# Minibinder against a bacterial cupin domain-containing protein

The surface covered by this binder is mostly greasy and lies on the strands of the target, a cupin domain-containing protein from Bacteria. Valine, phenylalanine and tyrosine side chains make up much of it, with an arginine and a glutamate among them. Loops at its edge, including the start of the chain, add leucine, tryptophan, methionine and asparagine.

Structures and binding effects on this page all come from computation; none of them has been measured in an experiment.

Target sequence: MSQLKWTELTGSNGIMYANVRGDLTGKAPYEAFVLFPAGRDNPTHHHTQSLPTVVVQGTFYAVIDGKRTEYPAGSFYDLPAGLVHESGCVAGMNCLLFQYQSGGFDLVTK

Starting design, a 75-residue minibinder: SLYEKYLKALKLILYLLFGVDPEEYEFTDPVEENEKDIDDEEFEELLEALDIIIDFMRNSDKEVDENGVKYFKFQ

Predicted starting complex, target first:
């Protein structure tokens, strides 16, 4: 019997998430896994809350003011609220993230 | 140590989600994401592992880069 349901994040073209506690798509506290296909990138965006992220598998990157930083498996990073960046999963291996927030997830492109 | 518990918890997560053997897995290895069913006991183990991870992140020293990003890099 499965307690973990993988769902495609609406409009993402292949990014999957699985809620552990709460619901990533809601507005309340949550803990969720996010799975990026290898090489899948996000466009420039920011979040309205800090987004603590543990990289469980793969290497995830962020670009801030043209500087690229990579976070290999085992890493943690927490982008402050409002920080505009690009991000994505480095090609070669899918990225499994664990993300947790006191409010809901968002991704703001403007 | 908290660091050793953290690493063990990460490997346990990969085992619970995808069946990856924690004794054979290295973090640079690709993983086949063959979803497995998780029963109630395994889900409780997953919750415990995630609580260890969150506790580690709450209590570990973090670096802060020039952009204000808090981080901990493996290696």
């Amino acid at each position: 019997m499965s307690q973990l349901k993988w769902t495609e994040l609406t409009g993402s073209n292949g990014i999957m998430y699985a809620n552990v506690r709460g619901d990533l798509t809601g507005k309340a506290p949550y803990e969720a896994f996010v799975l990026f296909p290898a090489g899948r990138d996000n466009p420039t965006h920011h979040h309205t809350q800090s987004l603590p992220t543990v990289v469980v598998q793969g290497t995830f990157y962020a670009v801030i003011d043209g500087k690229r930083t990579e976070y290999p498996a085992g890493s943690f990073y927490d982008l402050p609220a409002g920080l505009v960046h690009e991000s994505g999963c480095v090609a070669g291996m899918n990225c499994l993230l664990f993300q947790y927030q006191s409010g809901g997830f968002d991704l703001v492109t403007k | 140590s908290l660091y050793e518990k953290y690493l063990k918890a990460l490997k346990l997560i990969l085992y619970l989600l995808f069946g990856v053997d924690p004794e054979e897995y290295e973090f640079t290895d690709p993983v086949e994401e063959n979803e497995k069913d998780i029963d109630d006991e395994e889900f409780e183990e997953l919750l415990e592992a995630l609580d260890i991870i969150i506790d580690f992140m709450r209590n570990s020293d973090k670096e802060v880069d020039e952009n204000g990003v808090k981080y901990f890099k493996f290696q």

On the target, the centre of the site is Val20, Phe33, Val54, Val56 and Phe98, with Arg21 and Glu31 close by. The rim includes Gln3, Leu4, Trp6, Met93 and Asn94, and a further strand runs through Gly74, Phe76 and Asp78.

In the starting design, helix 1 placed Leu10, Ile13, Leu14 and Leu17 against the greasy centre. Helix 2 added Leu50, Ile53, Ile54 and Met57, plus a salt bridge from Asp51 to target Arg21. The loop between the helices crossed the rim, and the binder's last strand paired with the target's Phe76 to Asp78 stretch. This design was the first incumbent.

## Phe43 to Asn

Phe43 sat in helix 2 and rested on target Gln3 and Leu4 at the rim. This variant replaced its aromatic ring with a small polar amide.

Predicted affinity was essentially unchanged, and the incumbent stayed. Asn43 made no lasting contact with the target, and nearby Ile38 and Asp40 lost their contacts with Gln3 and Leu4 too. This edge of the interface probably contributed little to the prediction.

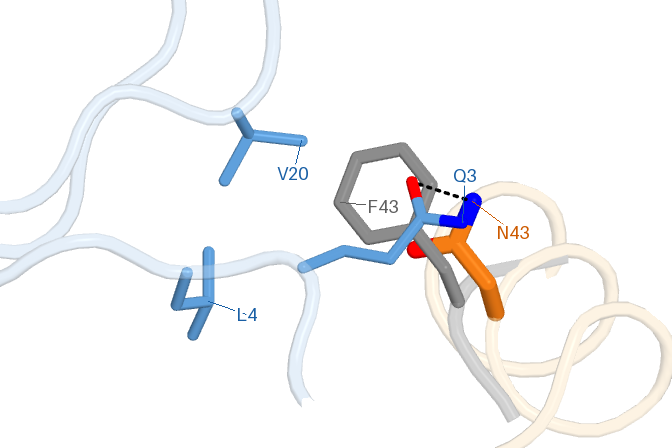
Phe43 to Asn near target Gln3, Leu4 and Val20, with the old side chain in gray, the new one in orange and the target's residues in blue. These views use one predicted model apiece and draw its polar contacts as dashes; the description keeps to bonds found in a majority of the models.

## Ile38 to Leu

Ile38 lay in the loop before helix 2. Its backbone was hydrogen-bonded to the backbone of target Gln3, and its side chain lay against Leu4. The swap kept the size and greasiness and changed only the branching.

No real change in binding was predicted, so the incumbent was kept. Leu38 held a backbone hydrogen bond to Gln3 but lost the Leu4 contact. Two side chains this alike would be expected to behave similarly at a rim position.

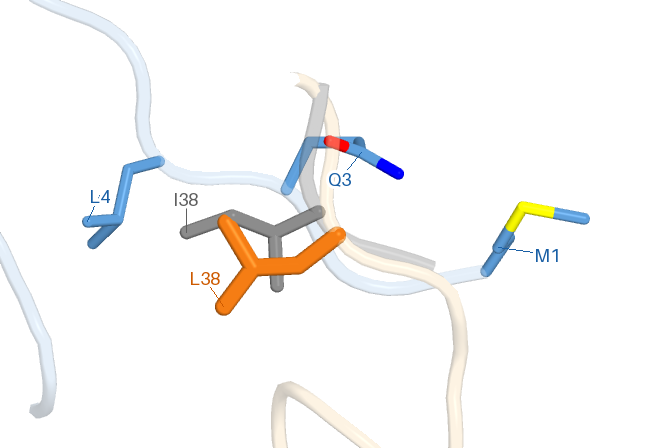
Ile38 to Leu near target Met1, Gln3 and Leu4.

## Glu33 to Phe, Leu47 to Lys and Ile53 to Leu

Three swaps came together here. Glu33, in the loop, touched target Leu35 and hydrogen-bonded to Asn94. In helix 2, Leu47 lay along Arg21 and Ile53 pressed on Val54.

The variant was predicted to bind about as well as the incumbent, which was retained. Phe33 gave up the Asn94 hydrogen bond and settled on Trp6 and Leu35. Lys47 lay along Val20 and Arg21, while Leu53 made only slight contact with Val54 and Phe98. Gains and losses may have cancelled, but the three effects cannot be separated.

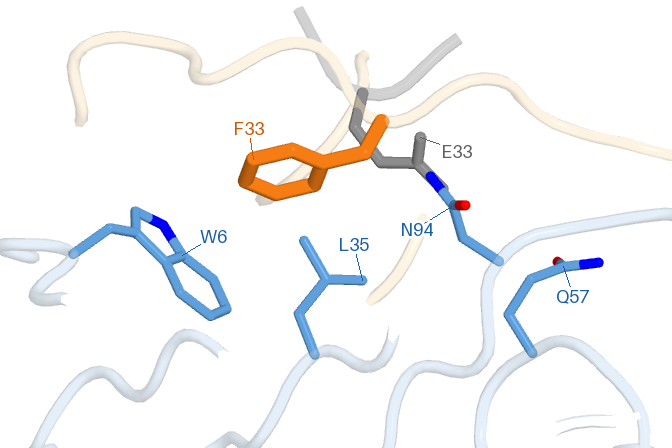
Glu33 to Phe near target Trp6, Leu35, Gln57 and Asn94.

## Leu14 to Gln

Leu14, in helix 1, sat on target Val56. Gln is similar in length but carries a polar amide.

Predicted affinity held level, and the incumbent stayed in place. Gln14 still lay against Val56, and binder residues Phe18 and Pro30 picked up Leu96 and Met93. The carbon chain of Gln probably covered the valine well enough.

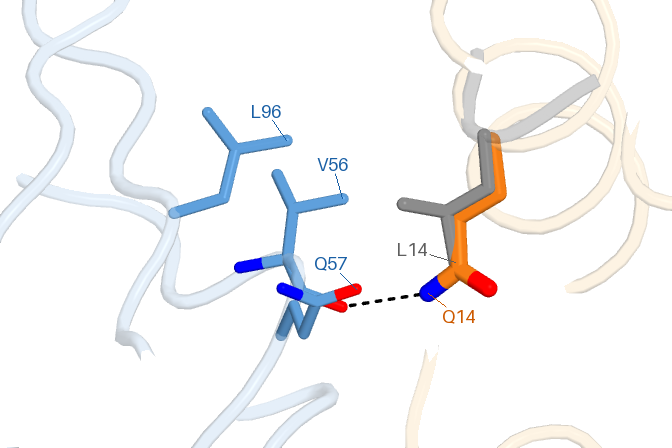
Leu14 to Gln near target Val56, Gln57 and Leu96.

## Leu50 to Val

Leu50 pointed from helix 2 into the greasy centre, touching target Val20, Phe33 and Phe98. Val is greasy too, but shorter.

The swap was predicted neither to boost nor to diminish binding, and the incumbent remained. Val50 kept Val20 and Phe98 but no longer reached Phe33. Staying greasy probably mattered more here than that one contact.

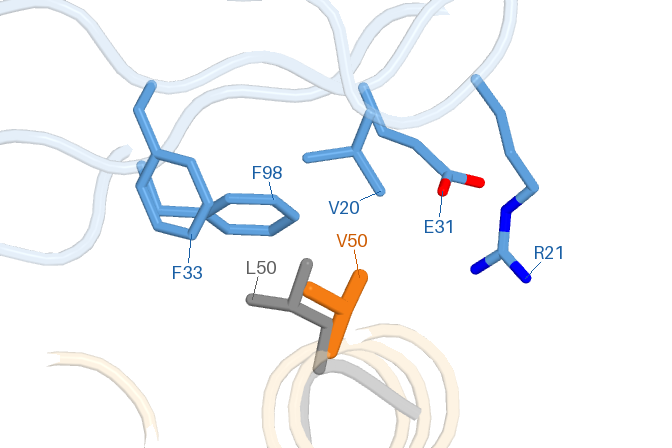
Leu50 to Val near target Val20, Arg21, Glu31, Phe33 and Phe98.

## Glu35 to Tyr, Leu46 to Lys and Lys73 to Gly

Glu35, in the loop, rested on target Trp6. Leu46, in helix 2, covered Leu4 and Phe33. Lys73, near the end of the chain, was hydrogen-bonded to the backbone of the target's Glu70 and lay on Tyr71. All three were replaced at once.

Predicted affinity decreased, so the incumbent was kept. The modelled binder moved on the target. Tyr35 found Gln3 and Leu4, with a hydrogen bond to the backbone of Leu4, but Lys46 and Gly73 made no lasting contact. Putting a charge where Leu46 had met greasy residues is a plausible cause, though the variant does not isolate it.

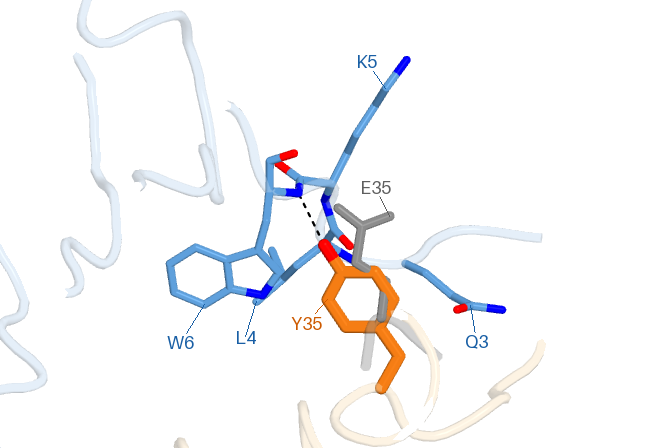
Glu35 to Tyr near target Gln3, Leu4, Lys5 and Trp6, with the old binder laid onto the new pose.

## Leu10 to Pro, Ile13 to Ser and Glu35 to Lys

Leu10 and Ile13, both in helix 1, covered target Val56 and Phe33. Glu35 again started out on Trp6. This variant put a proline and a small polar serine into the helix, and reversed the charge in the loop.

The combination was predicted to diminish binding, and the incumbent stood. None of the three new residues held a contact, and the binder shifted again. Proline disfavors the middle of a helix, so it may have disturbed helix 1, but the other two swaps could have contributed.

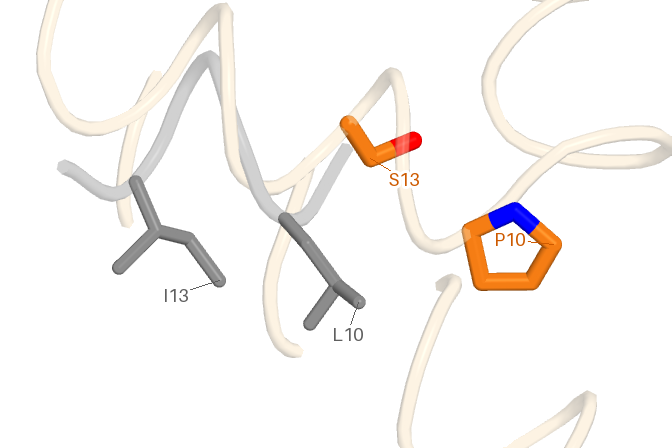
Leu10 to Pro and Ile13 to Ser, with the old binder laid onto the new pose and no target residue close enough to draw.

## Tyr6 to Glu

Near the start of helix 1, Tyr6 lay on target Gly74 and hydrogen-bonded to its backbone. The swap replaced the ring with a shorter, negatively charged side chain.

Predicted affinity stayed level, and the incumbent was not replaced. Glu6 lost both contacts. Elsewhere, Phe56 gained target Phe76, and Met57 gained Pro52 and Thr53, which may have made up for the loss.

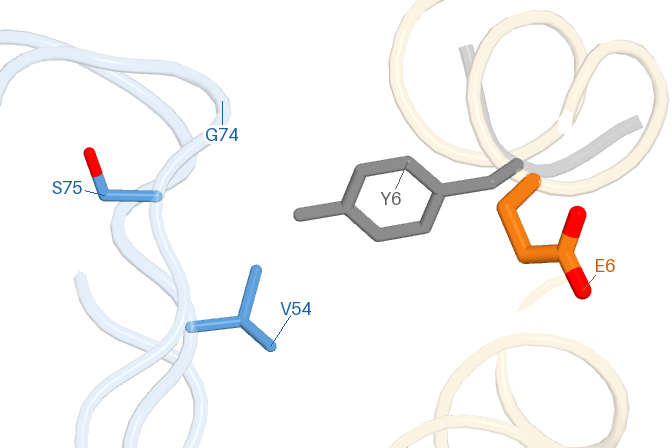
Tyr6 to Glu near target Val54, Gly74 and Ser75.

## Asp29 to Thr

Asp29, in the loop between the helices, only brushed target Met93. Thr is similar in size but uncharged.

Predicted affinity increased, and this variant became the new incumbent, with Thr29 carried forward. The backbone of Thr29 hydrogen-bonded to target Gln57. Nearby Pro30 settled on Met93, while Phe43 and Met57 gained Val20 and Tyr100. Removing a negative charge beside a greasy methionine probably helped.

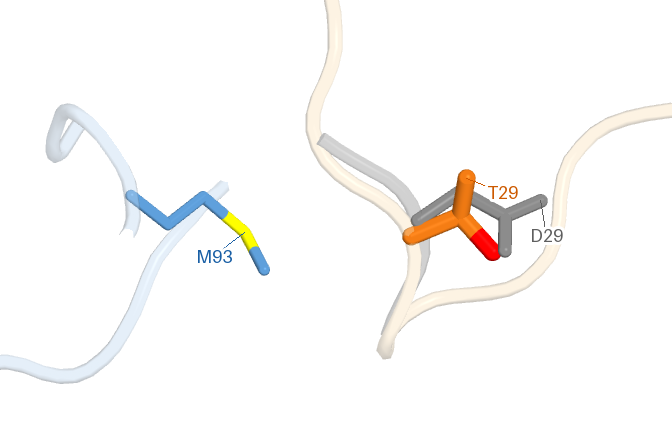
Asp29 to Thr near target Met93.

## Phe72 to Gln

Phe72, in the binder's last strand, paired with target Phe76 through the backbone and laid its ring on the same residue. Gln offered a polar chain in place of the ring.

The variant was predicted to bind less well, leaving the Thr29 design as the incumbent. The backbone pairing survived, but the side-chain contact with Phe76 was gone. The loss of this contact between two aromatic residues is the likely reason.

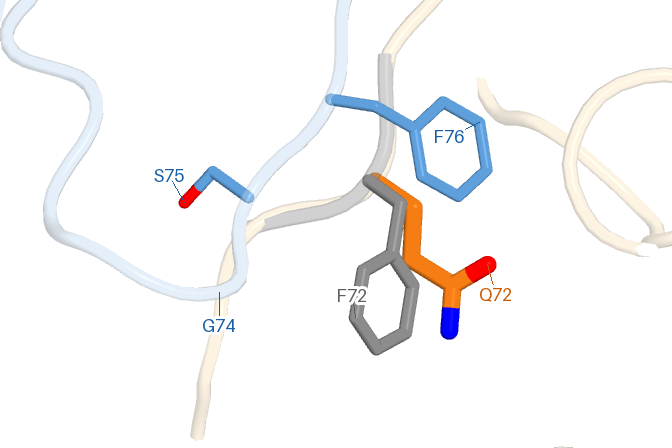
Phe72 to Gln near target Gly74, Ser75 and Phe76.

## Leu50 to Phe

This variant returned to position 50, where Leu still touched target Val20, Phe33 and Phe98. Phe is also greasy, but bulkier.

Predicted affinity fell sharply, and the incumbent was unchanged. Phe50 touched the same three residues, yet Leu17 lost Leu96, and Glu33 lost both Leu35 and Asn94. The larger ring was probably too big for this space and pushed its surroundings out of place.

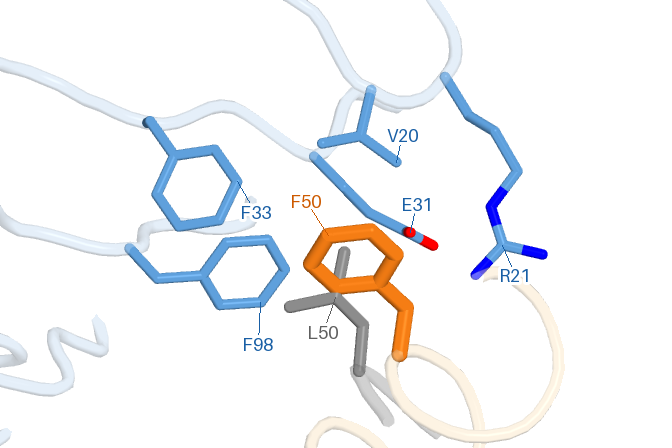
Leu50 to Phe near target Val20, Arg21, Glu31, Phe33 and Phe98.

## Leu50 to Ile, Tyr71 to Gln and Phe74 to Tyr

Leu50 was replaced once more, along with two residues near the end of the chain. Tyr71 lay on target Tyr71 and Tyr77. Phe74 touched Ala73 and Gly74 and had a backbone hydrogen bond to Ser75.

Together the swaps were predicted to boost binding, and all three entered the new incumbent beside Thr29. Ile50 kept Val20, Phe33 and Phe98. Gln71 made only slight contact, and Tyr74 none that lasted. The contacts near the chain end thinned out, so they do not explain the gain, and no single swap can be credited.

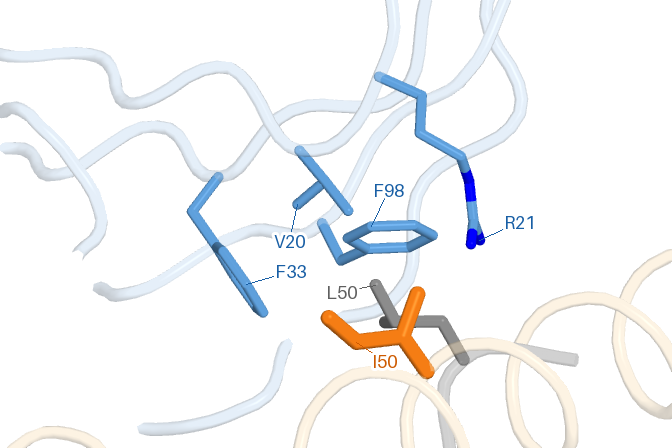
Leu50 to Ile near target Val20, Arg21, Phe33 and Phe98.

## Ile53 to Leu

In the new incumbent, Ile53 of helix 2 lay against target Val54 and Phe98. Leu had been tried here before as one of three swaps; this time it came alone.

Predicted affinity decreased, and the incumbent stayed. Leu53 touched the same two residues. Leu14 lost Gln57, and some loop contacts changed partners. The contacts give no clear reason; a slightly poorer fit of the differently branched side chain is possible.

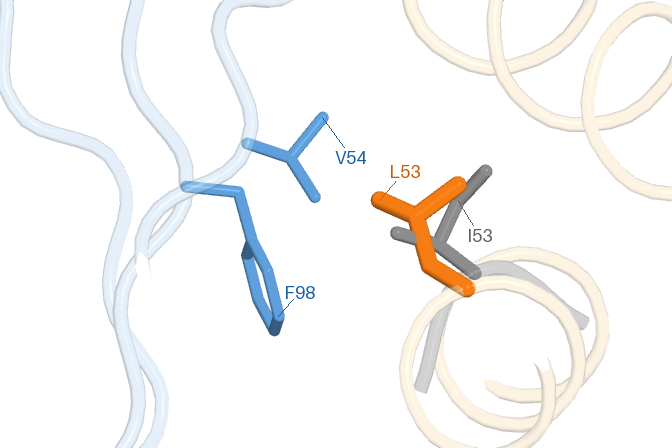
Ile53 to Leu near target Val54 and Phe98.

## Ile38 to Leu, Leu47 to Lys and Glu63 to Asn

Ile38 had a backbone hydrogen bond to target Gln3. Leu47 made slight contact with Val20 and Arg21, and Glu63, in the binder's first strand, touched nothing on the target.

This combination was predicted to diminish binding, so the incumbent was retained. Leu38 only grazed Ser2 and Gln3, Lys47 lay more firmly on Val20 and Arg21, and Asn63 remained free. In the loop, Val31 left Trp6 and Leu35 for Gln57. The contacts do not show which swap was responsible.

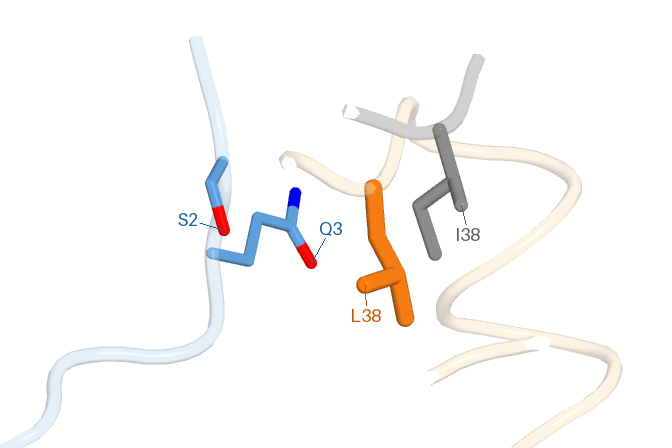
Ile38 to Leu near target Ser2 and Gln3.

## Phe43 to Ser, Lys62 to Met and Lys70 to Tyr

Phe43 now rested on target Ser2. Lys62 lay along Phe76, and Lys70 paired with Asp78 through the backbone.

Predicted affinity dropped, and the incumbent held. Ser43 scarcely reached Ser2, and Met62 stayed on Phe76. Tyr70 kept the backbone pairing and added side-chain contact with Phe76 and Asp78. The added contacts did not bring a better prediction, and the cause remains open.

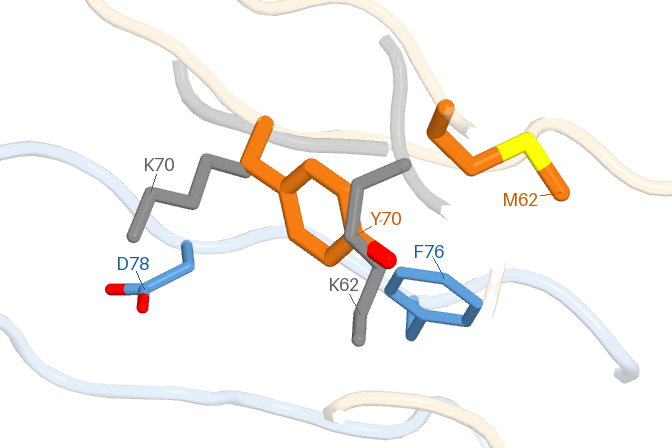
Lys70 to Tyr and Lys62 to Met near target Phe76 and Asp78.

## Leu14 to His, Ile54 to Val and Val69 to Leu

Leu14 covered target Val56 and Gln57. Ile54, in helix 2, lay on Glu31 and Phe98, and Val69, in the last strand, on Leu79.

The variant was predicted to bind more weakly than the incumbent. His14 gained a hydrogen bond to Gln57 but lost Val56. Val54 hardly reached Phe98, while Leu69 stayed on Leu79. The shorter side chain at position 54 may have left a gap, but its share of the drop is unknown.

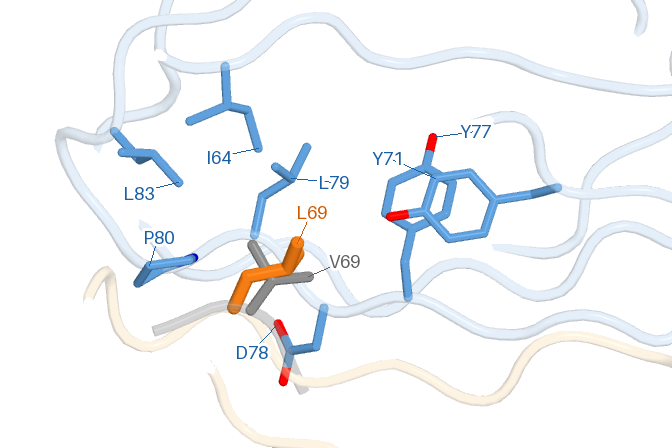
Val69 to Leu near target Ile64, Tyr71, Tyr77, Asp78, Leu79, Pro80 and Leu83.

## The best design

The last incumbent was the best design overall. It differed from the start by Thr29, Ile50, Gln71 and Tyr74, and its predicted affinity was higher.

Final design: SLYEKYLKALKLILYLLFGVDPEEYEFTTPVEENEKDIDDEEFEELLEAIDIIIDFMRNSDKEVDENGVKQFKYQ

In its final model, Ile50 sat on target Val20, Phe33 and Phe98, Asp51 kept its salt bridge with Arg21, and Met57 covered a broad patch from Pro52 to Tyr100. The backbone of Thr29 now hydrogen-bonded to Asn94.

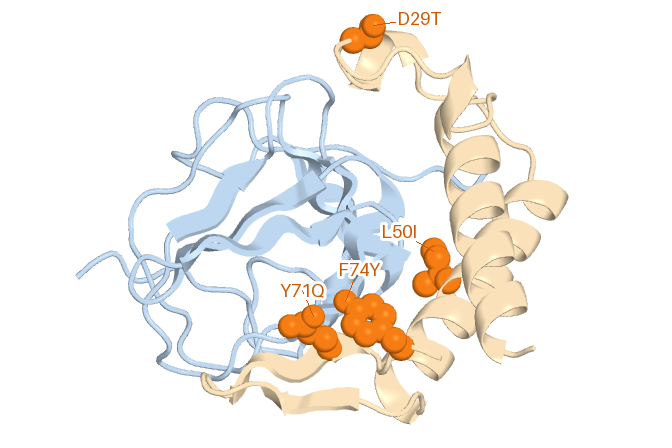
The whole final complex, with the target in pale blue, the binder in pale orange and the side chains that differ from the start as orange spheres.

## What this target wants from a binder

The predictions favored a greasy core from two helices. Position 50, facing target Val20, Phe33 and Phe98, needs a medium-sized aliphatic side chain: Leu and Val came out level, Ile was part of an improved combination, and Phe was much worse. At position 53, on Val54 and Phe98, Ile was favored over Leu when tested alone, although Leu had been tolerated earlier within a triple swap.

Position 72 favored an aromatic ring against target Phe76; backbone pairing alone did not make up for its loss. Position 29, near Met93, favored uncharged Thr over Asp.

Positions 10, 13, 46 and 54 also faced greasy target residues. Keeping them greasy is the cautious choice, since variants that changed them were predicted to be worse, but always with other swaps alongside. Position 14 tolerated Gln. Asp51 suits target Arg21 by charge, though it was never varied.

The rim was more forgiving: Asn43, Leu38 and Glu6 each made little difference alone. The main things to avoid are extra bulk at position 50 and loss of the ring at position 72. Proline within helix 1 and a charge at position 46 are also poor bets, with less certainty. More contacts did not always mean a better prediction.